# Editing a nanobody against a ribonuclease P protein

A tyrosine sits on a helix of the ribonuclease P protein component from Mogibacterium, near hydrophobic strand residues and a pair of lysines. This surface is the site for a designed nanobody (VHH).

Target sequence: MLRKSTLRKQQDFKLAYNKGESKVSRFMVVIYRKNNLPYSRIAYVSSKKVGNSVKRNRSRRLMKESYRLLNRRIRNGYDVVFIARNSINGHKCDEVRRSMYGVLRAANLLDSKGL

Starting binder sequence: EVQLLESGGGLVQPGGSLRLSCAASGRTDGIFIMAWFRQAPGKERELVSEILYGGTAFYADSVKGRFTISRDNSKNTLYLQMNSLKPEDTAVYYCNAEDLATIDSTEYWGQGTLVTVSS

The two are predicted to dock like this:
């Protein structure tokens, strides 16, 4: 399974923000846009409103770990940006993972693997 | 390289209303989050409200039901409608924008506009 797909270029972030759709959960916003690639690209972003660099790094790590622990993957062909909300502070991976699952389900981004 | 210019502050009596504006210029195409902060004398700057590009808004508890944030993306302009103003709302109000086109965002701040609520 290829896992090289990290969203990195400023232009691709801007397209997702300006042309994409969004869903909100307690701890994060997901922004997503069809990318016409055979794979999806993912980024984890933390707003300055989350706090200092320690809190922002933790928020990104929590979202990365939450996705790693999901039993479903994001379906191919999307650029996806997770943005941590400041409400994520003080919460643990299980809570963040459940919030992530809910927002991905609401966005219809979960693959059918395991169904 | 984003410039933010606030306007609309002033002196108003308790119970009155004001509308703040913030015009954004420069390289605005990465700006996903815009917000209003305020700083009262002797206090730390606090978030008042924020709004996403798509219009989803969040409010501090102290202003819910009284303040309304909005944005016009075609004009790159942020608004704050402030109703039922109280003396506790007296502060310098700052426009904030975040460029989220990188993993670690860049913030931009306006110079502020003073709101005074006093009889």
């Amino acid at each position: 399974m290829l896992r090289k797909s990290t969203l990195r270029k400023q232009q691709d972030f801007k397209l997702a923000y300006n042309k994409g759709e969004s869903k909100v959960s307690r701890f994060m916003v997901v922004i997503y846009r069809k990318n016409n690639l055979p794979y999806s690209r993912i980024a984890y972003v933390s707003s300055k409103k989350v706090g200092n660099s320690v809190k922002r790094n933790r928020s990104r790590r929590l979202m990365k770990e939450s996705y790693r622990l999901l039993n479903r993957r994001i379906r191919n062909g999307y650029d996806v940006v997770f943005i941590a909300r400041n409400s994520i502070n003080g919460h643990k991976c299980d809570e963040v993972r459940r919030s992530m699952y809910g927002v991905l389900r609401a966005a219809n981004l979960l693959d059918s693997k395991g169904l | 390289e984003v410039q933010l210019l606030e306007s609309g502050g002033g002196l108003v009596q308790p119970g009155g209303s004001l509308r703040l504006s913030c015009a954004a210029s420069g390289r605005t195409d990465g700006i996903f989050i815009m917000a209003w902060f305020r700083q009262a004398p002797g206090k730390e700057r606090e978030l008042v409200s924020e709004i996403l590009y798509g219009g989803t808004a969040f409010y501090a508890d102290s202003v819910k039901g009284r303040f309304t944030i909005s944005r016009d993306n075609s004009k790159n302009t942020l608004y704050l409608q402030m109703n039922s103003l109280k003396p506790e709302d007296t502060a310098v109000y700052y426009c904030n924008a975040e460029d989220l086109a990188t993993i670690d965002s860049t913030e931009y701040w306006g110079q502020g506009t003073l709101v005074t609520v006093s009889s």

All structures and binding changes here are computed predictions, not laboratory measurements. Residues are numbered sequentially along each chain, without an antibody numbering scheme.

At the start, that tyrosine, target Y17, touches the binder's CDR1 and CDR3 loops. CDR3 also meets target K48 and K49, while CDR2 lies against target N18, V24, V29 and R85. Each candidate is made from the parent sequence, the best design so far, and compared with it.

## Candidate 1: L100I

Binder L100, in CDR3, rests against target Y17 and hydrogen-bonds to it through the backbone. No appreciable effect on affinity is expected from L100I, and the parent sequence stays.

Isoleucine keeps both interactions and also reaches target I83. Rearranging an aliphatic side chain of the same size apparently offers little.

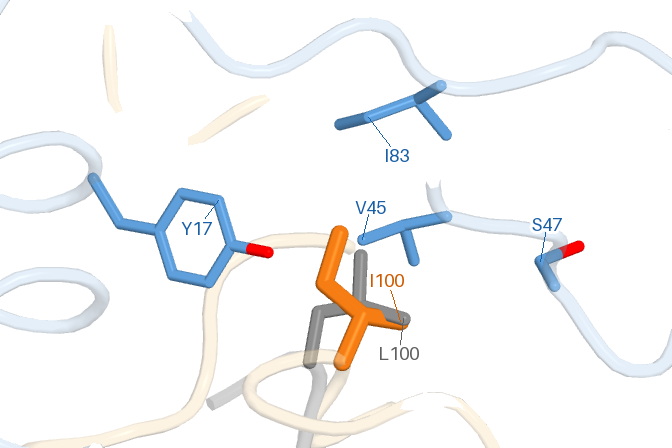
L100I beside target Y17, V45, S47 and I83, with the old side chain gray, the new one orange and target residues blue. Only one of the repeated predictions is pictured each time, with dashes for its possible hydrogen bonds; only those that persist from model to model count as bonds in the text.

## Candidate 2: F32R

Binder F32, in CDR1, lies against target Y17, I31 and I83. In the F32R variant, the binder's predicted hold on the target is weaker, and the edit is dropped.

No reliable pose emerges, so the new contacts are unknown. A charged group is plausibly a poor match for these largely nonpolar neighbours.

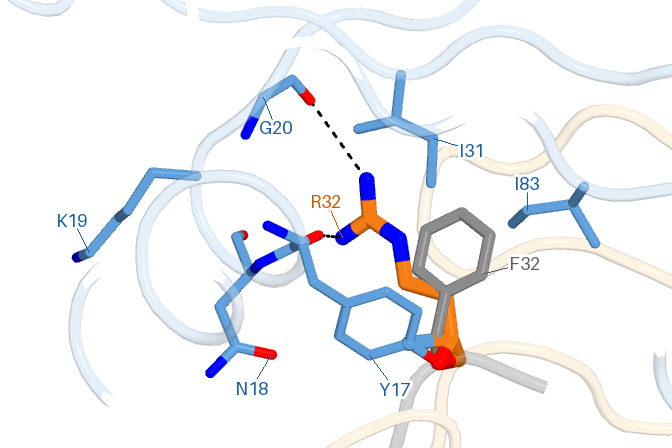
F32R with target Y17, N18, I31 and I83.

## Candidate 3: D29S/F32W

In CDR1, binder D29 touches target K14, forms a salt bridge with it and makes a backbone hydrogen bond to target N18. Binder F32 contacts target Y17, I31 and I83. The computed outcome of D29S/F32W for engagement of the target is a loss, so neither edit is kept.

The binder cannot be placed with confidence. The missing charge, the bulkier ring or both could be responsible.

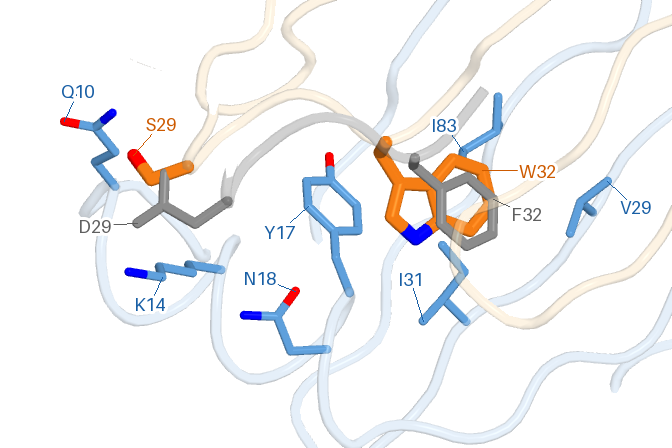
D29S/F32W with target K14, Y17, N18, I31 and I83.

## Candidate 4: E98V

Binder E98, in CDR3, touches target S47, hydrogen-bonds to it and to the backbone of target K48, and pairs with the charge of target K49. If E98V were made, binding is predicted to be compromised, so glutamate stays.

The resulting pose is uncertain. Valine's side chain can form neither hydrogen bonds nor salt bridges, which probably matters on this polar patch.

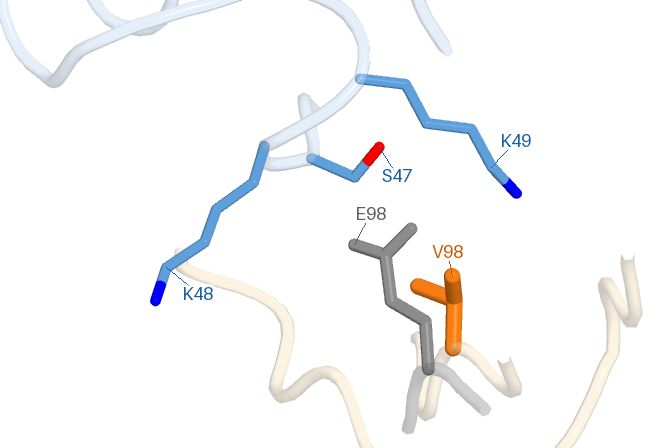
E98V with target S47, K48 and K49.

## Candidate 5: L100F/T102G

In CDR3, binder L100 contacts target Y17 through packing and a backbone hydrogen bond, while binder T102 leans on target Q10. With L100F/T102G, modelled binding rises sharply, and this candidate becomes the parent sequence.

F100 gives up that hydrogen bond but nestles among target Y17, V45, S47 and I83. The G102 backbone hydrogen-bonds to target Q10 and Y17. Binder I103 gains contact with target F13 and V45, while binder A101 leaves target K14. The ring may fill the site better while glycine lets the loop settle, though this candidate cannot separate their contributions.

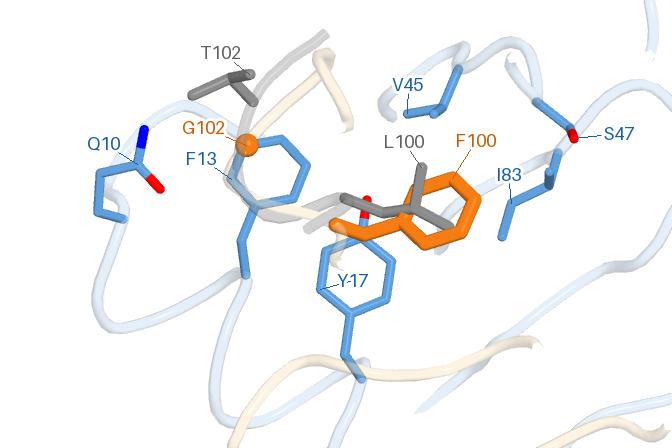
L100F/T102G with target Q10, F13, Y17, V45, S47 and I83.

## Candidate 6: D29T/F100I

Binder D29 forms a salt bridge with target K14, and binder F100 touches target Y17, V45, S47 and I83. The predicted effect of D29T/F100I on affinity is strongly detrimental, and both edits are discarded.

T29 only grazes target K14. I100 gains a backbone hydrogen bond to target Y17 but misses I83. Binder G102 loses its hydrogen bonds, and binder I103 leaves target F13. Removing the ring may unsettle CDR3, although the lost salt bridge could also contribute.

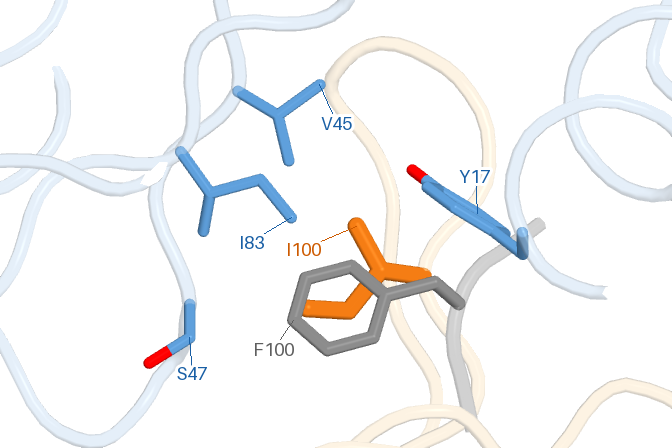
F100I with target Y17, V45, S47 and I83.

## Candidate 7: A101L

Binder A101, in CDR3, makes only glancing contact with target Q10. In the A101L variant, the modelled hold on the target is weaker, so alanine remains.

Leucine lies against target Q10 and K14, and binder S105 gains a hydrogen bond to the target K48 backbone. However, binder G102 loses its bonds to target Q10 and Y17, and binder E98 stops packing against target K48. The added bulk seems to cost more in loop fit than it returns.

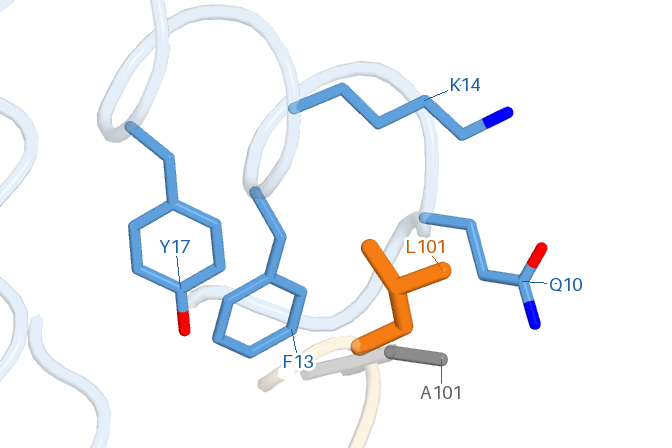
A101L with target Q10, F13, K14 and Y17.

## Candidate 8: A101N/S105Q

Binder A101 brushes target Q10, and the backbone of S105, further along CDR3, hydrogen-bonds to target K48. The predicted outcome of A101N/S105Q for engagement is a large loss, and the parent sequence stands.

There is no dependable pose to inspect. Both edits enlarge small residues and might crowd the loop, but this pair alone cannot assign the blame.

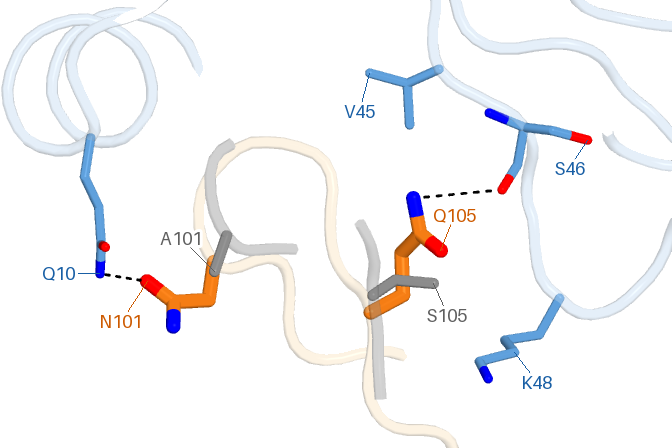
A101N/S105Q with target Q10, V45, S46 and K48.

## Candidate 9: Y53K

Binder Y53, in CDR2, rests on target N18. If Y53K were made, binding would be expected to improve, and the edit enters the parent sequence.

Lysine hydrogen-bonds to target N18 in place of the ring's packing. The gain could reflect either that bond or the removal of a bulky ring from a polar neighbour.

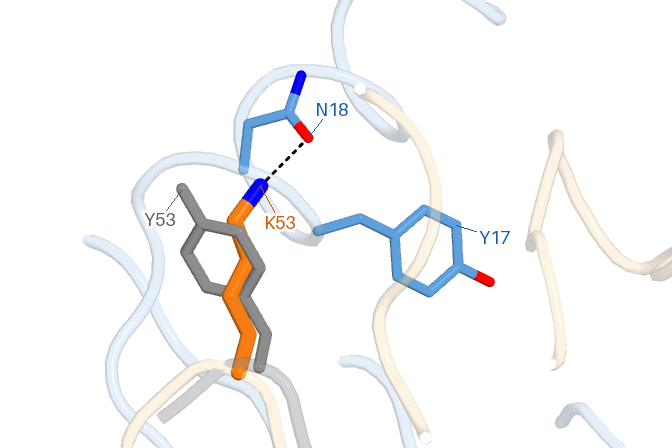
Y53K with target Y17 and N18.

## Candidate 10: S105R

Binder S105 meets target K48 through a backbone hydrogen bond. With S105R, computed binding drops steeply, and serine is retained.

The modelled placement is too uncertain to give contacts. Arginine may be too large here, and its positive charge may also be unwelcome beside the target's lysines.

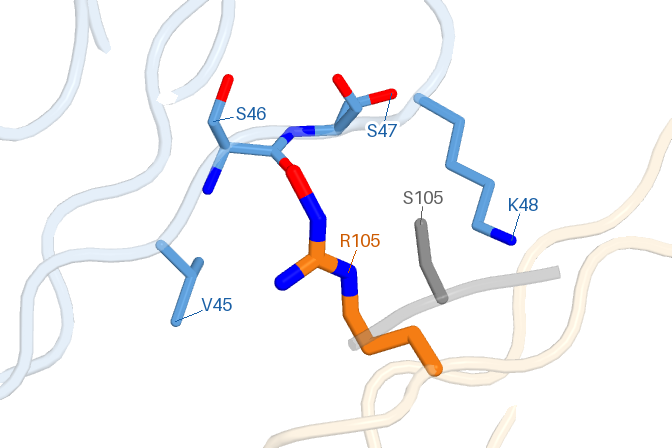
S105R with target V45, S46, S47 and K48.

## Candidate 11: L52G

Binder L52, in CDR2, covers the target's strand residues V24 and V29. The expected effect of L52G on affinity is detrimental, so the edit is set aside.

Glycine leaves both valines and scarcely reaches target S22. Binder F32 gains contact with that serine, but binder K53 loses its bond to target N18. The valines probably need a substantial side chain against them.

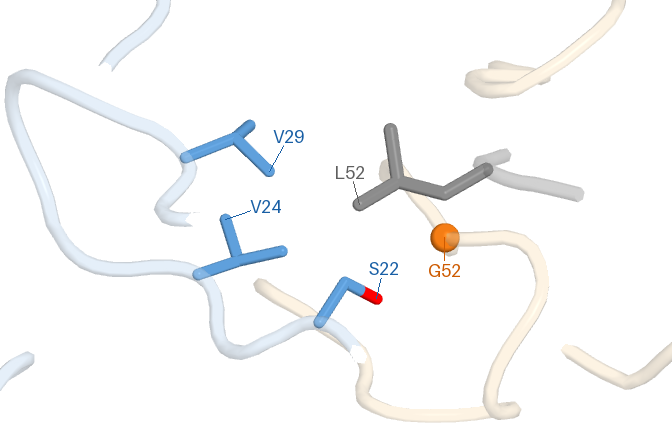
L52G with target S22, V24 and V29.

## Candidate 12: S105Q

Binder S105, whose backbone bonds to target K48, now changes to glutamine alone. In the S105Q variant, the predicted hold on the target is much weaker, and the edit is rejected.

Glutamine hydrogen-bonds to the target S46 backbone and touches target K48, but the original bond disappears. Packing is also lost between binder E98 and target K48, and between binder F100 and target S47. A long side chain seems to displace the loop, which would also fit S105R and A101N/S105Q.

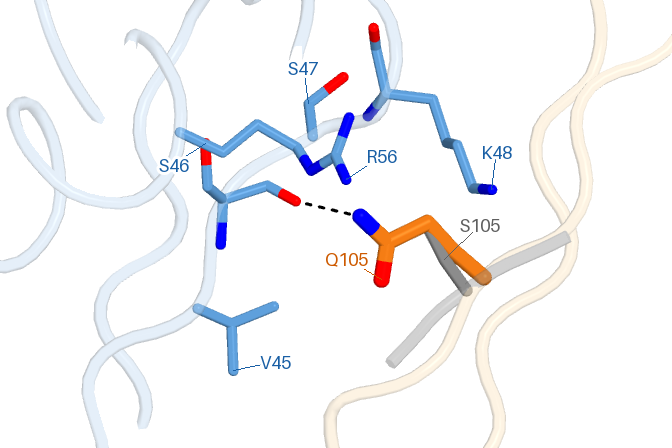
S105Q with target V45, S46, S47, K48 and R56.

## Candidate 13: F32R/F58L

Binder F32 sits against target Y17, I31 and I83, and binder F58, in CDR2, against target R85. The modelled outcome of F32R/F58L for engagement is a loss, so both phenylalanines stay.

R32 touches target Y17 and bonds to its backbone but abandons the isoleucines. L58 contacts target V24 and R85, while binder K53 loses its bond to target N18. Since F32R also fares poorly alone, lost hydrophobic packing is a likely cause. The effect of F58L remains unresolved.

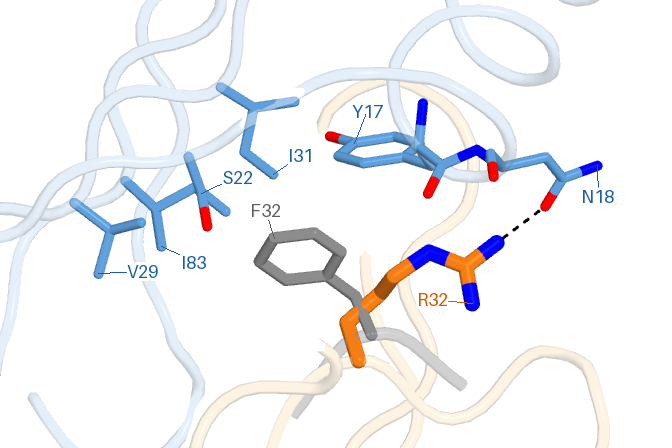
F32R with target Y17, N18, S22, V29, I31 and I83.

## Candidate 14: E98Q

Binder E98 packs and hydrogen-bonds along target S47 and K48 and forms a salt bridge with target K49. If E98Q were made, binding would be expected to suffer severely, so the parent sequence is unchanged.

Glutamine still bonds to target S47 and touches K49, but loses the salt bridge and the bond to the target K48 backbone. Target K49 also trades a salt bridge with binder E107 for one with binder E50. As glutamine nearly matches glutamate in shape, the negative charge appears to be what matters, consistent with E98V.

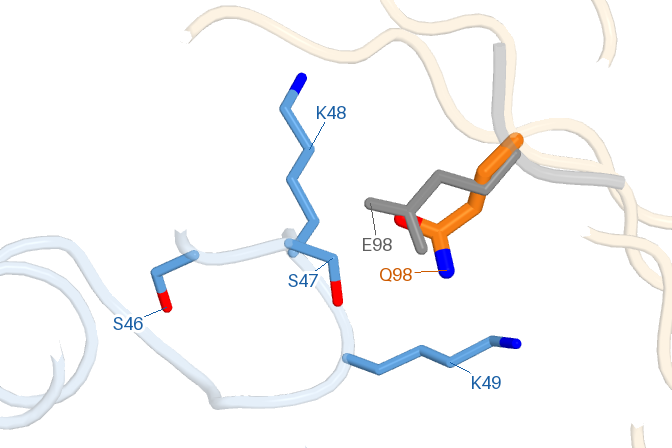
E98Q with target S46, S47, K48 and K49.

## Candidate 15: F100T

Binder F100 lies among target Y17, V45, S47 and I83. With F100T, predicted binding falls sharply, and phenylalanine is kept.

Threonine hydrogen-bonds to target Y17 and touches it and V45, but misses target S47 and I83. Binder G102 loses its hydrogen bonds, and binder E50 its salt bridge to target R85. New contacts from binder D29 and K53 do not compensate. This single edit suggests that the ring both fills the site and positions the adjoining backbone.

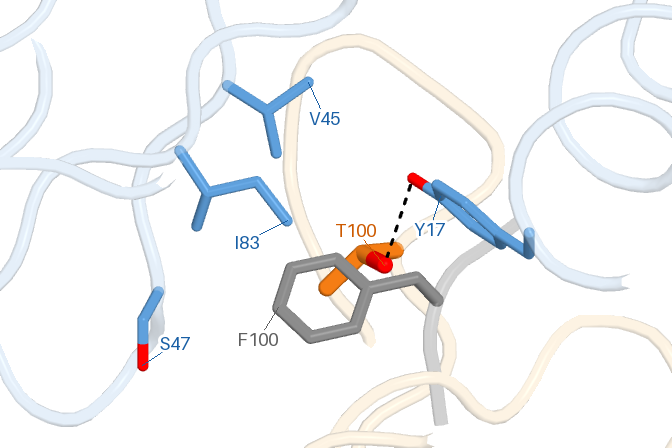
F100T with target Y17, V45, S47 and I83.

## Candidate 16: L52Y

Binder L52 lies over target V24 and V29. The computed effect of L52Y on affinity is beneficial, and this candidate becomes the parent sequence.

Tyrosine contacts the same valines, and binder T56 gains a hydrogen bond to the target S22 backbone. A broader side chain may seat CDR2 better on the strands, in keeping with the loss seen for glycine.

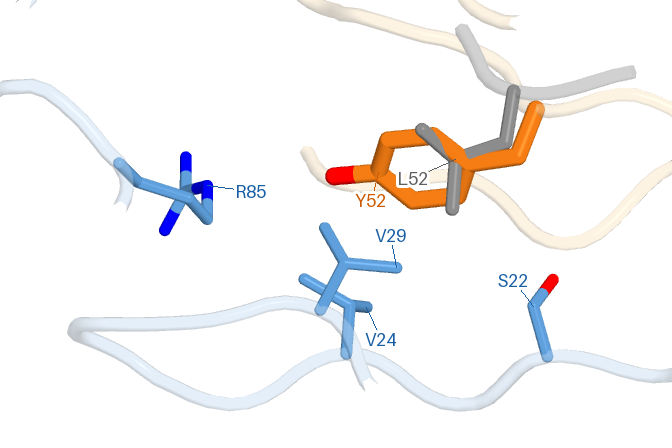
L52Y with target S22, V24, V29 and R85.

## Candidate 17: K53A

Binder K53 hydrogen-bonds to target N18. In the K53A variant, the predicted hold on the target is essentially unchanged, and the parent sequence keeps lysine.

Alanine lacks that bond and only skims target Y17. The earlier gain from Y53K may therefore owe more to removing tyrosine than to adding a hydrogen bond.

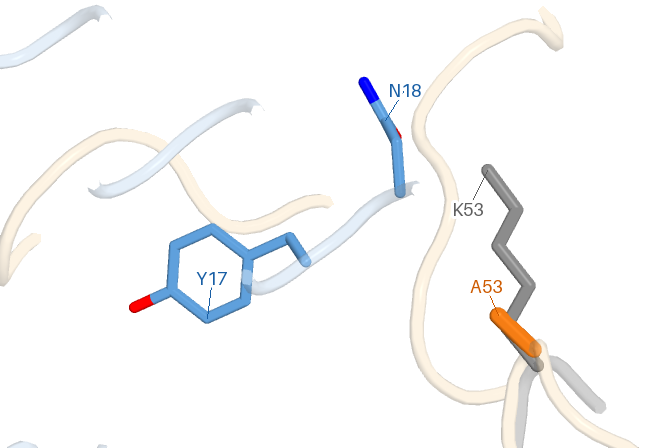
K53A with target Y17 and N18.

## Candidate 18: G102L

The backbone of binder G102 hydrogen-bonds to target Q10 and Y17. The predicted outcome of G102L for engagement is a loss, so glycine stays.

Leucine touches target Q10 and F13 and preserves the bond to Y17, but loses the bond to Q10. Glycine probably permits a close approach or backbone shape that a side chain hinders.

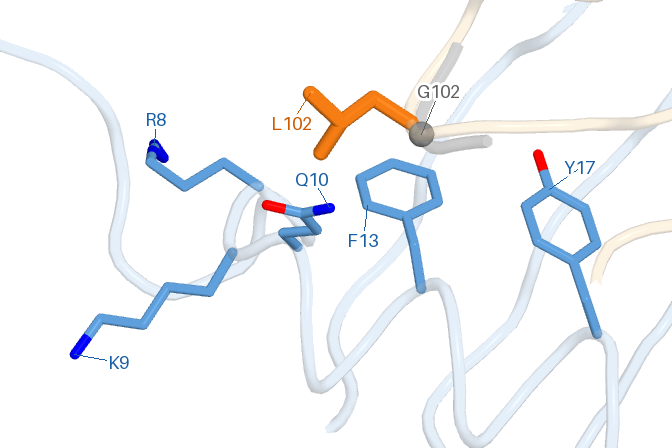
G102L with target Q10, F13 and Y17.

## The resulting design

The best design overall is candidate 16, which carries L52Y/Y53K/L100F/T102G. It is predicted to bind far better than the starting nanobody, and its interface is modelled with confidence.

Final binder sequence: EVQLLESGGGLVQPGGSLRLSCAASGRTDGIFIMAWFRQAPGKERELVSEIYKGGTAFYADSVKGRFTISRDNSKNTLYLQMNSLKPEDTAVYYCNAEDFAGIDSTEYWGQGTLVTVSS

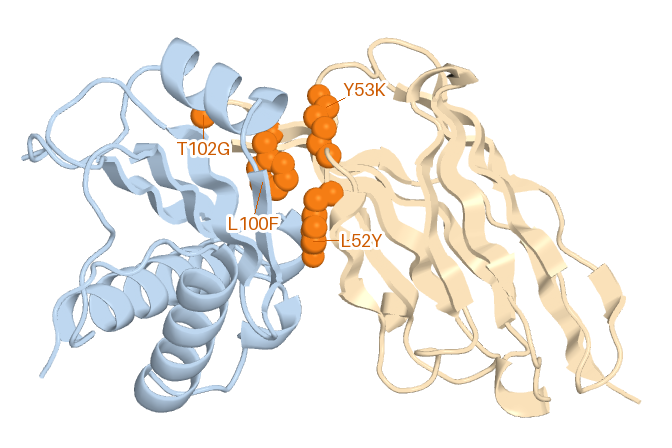
The whole final complex, with the target pale blue, the binder pale orange and side chains that differ from the start as orange spheres.

## What this target wants from a binder

The predictions favor aromatic side chains over the target's hydrophobic surface. Binder F100 meets target Y17, V45, S47 and I83, binder F32 meets target Y17, V29, I31 and I83, and binder Y52 covers target V24 and V29. Beside the target's lysines, they favor a negatively charged glutamate at binder position 98. Binder F37, N96 and E107 also contact target K49, although no edit tests them.

Elsewhere in CDR3, the predictions favor the small residues A101, G102 and S105, which appear to let the binder's backbone bond to target Q10, Y17 and K48. Binder position 53 is more tolerant, accepting lysine or alanine about equally.

The binder edits to avoid, on this computed evidence, are arginine at 32, glycine at 52, loss of the charge at 98, loss of the ring at 100, and bulky side chains at 101, 102 or 105. A new side-chain contact is worth weighing against the backbone hydrogen bonds it may displace.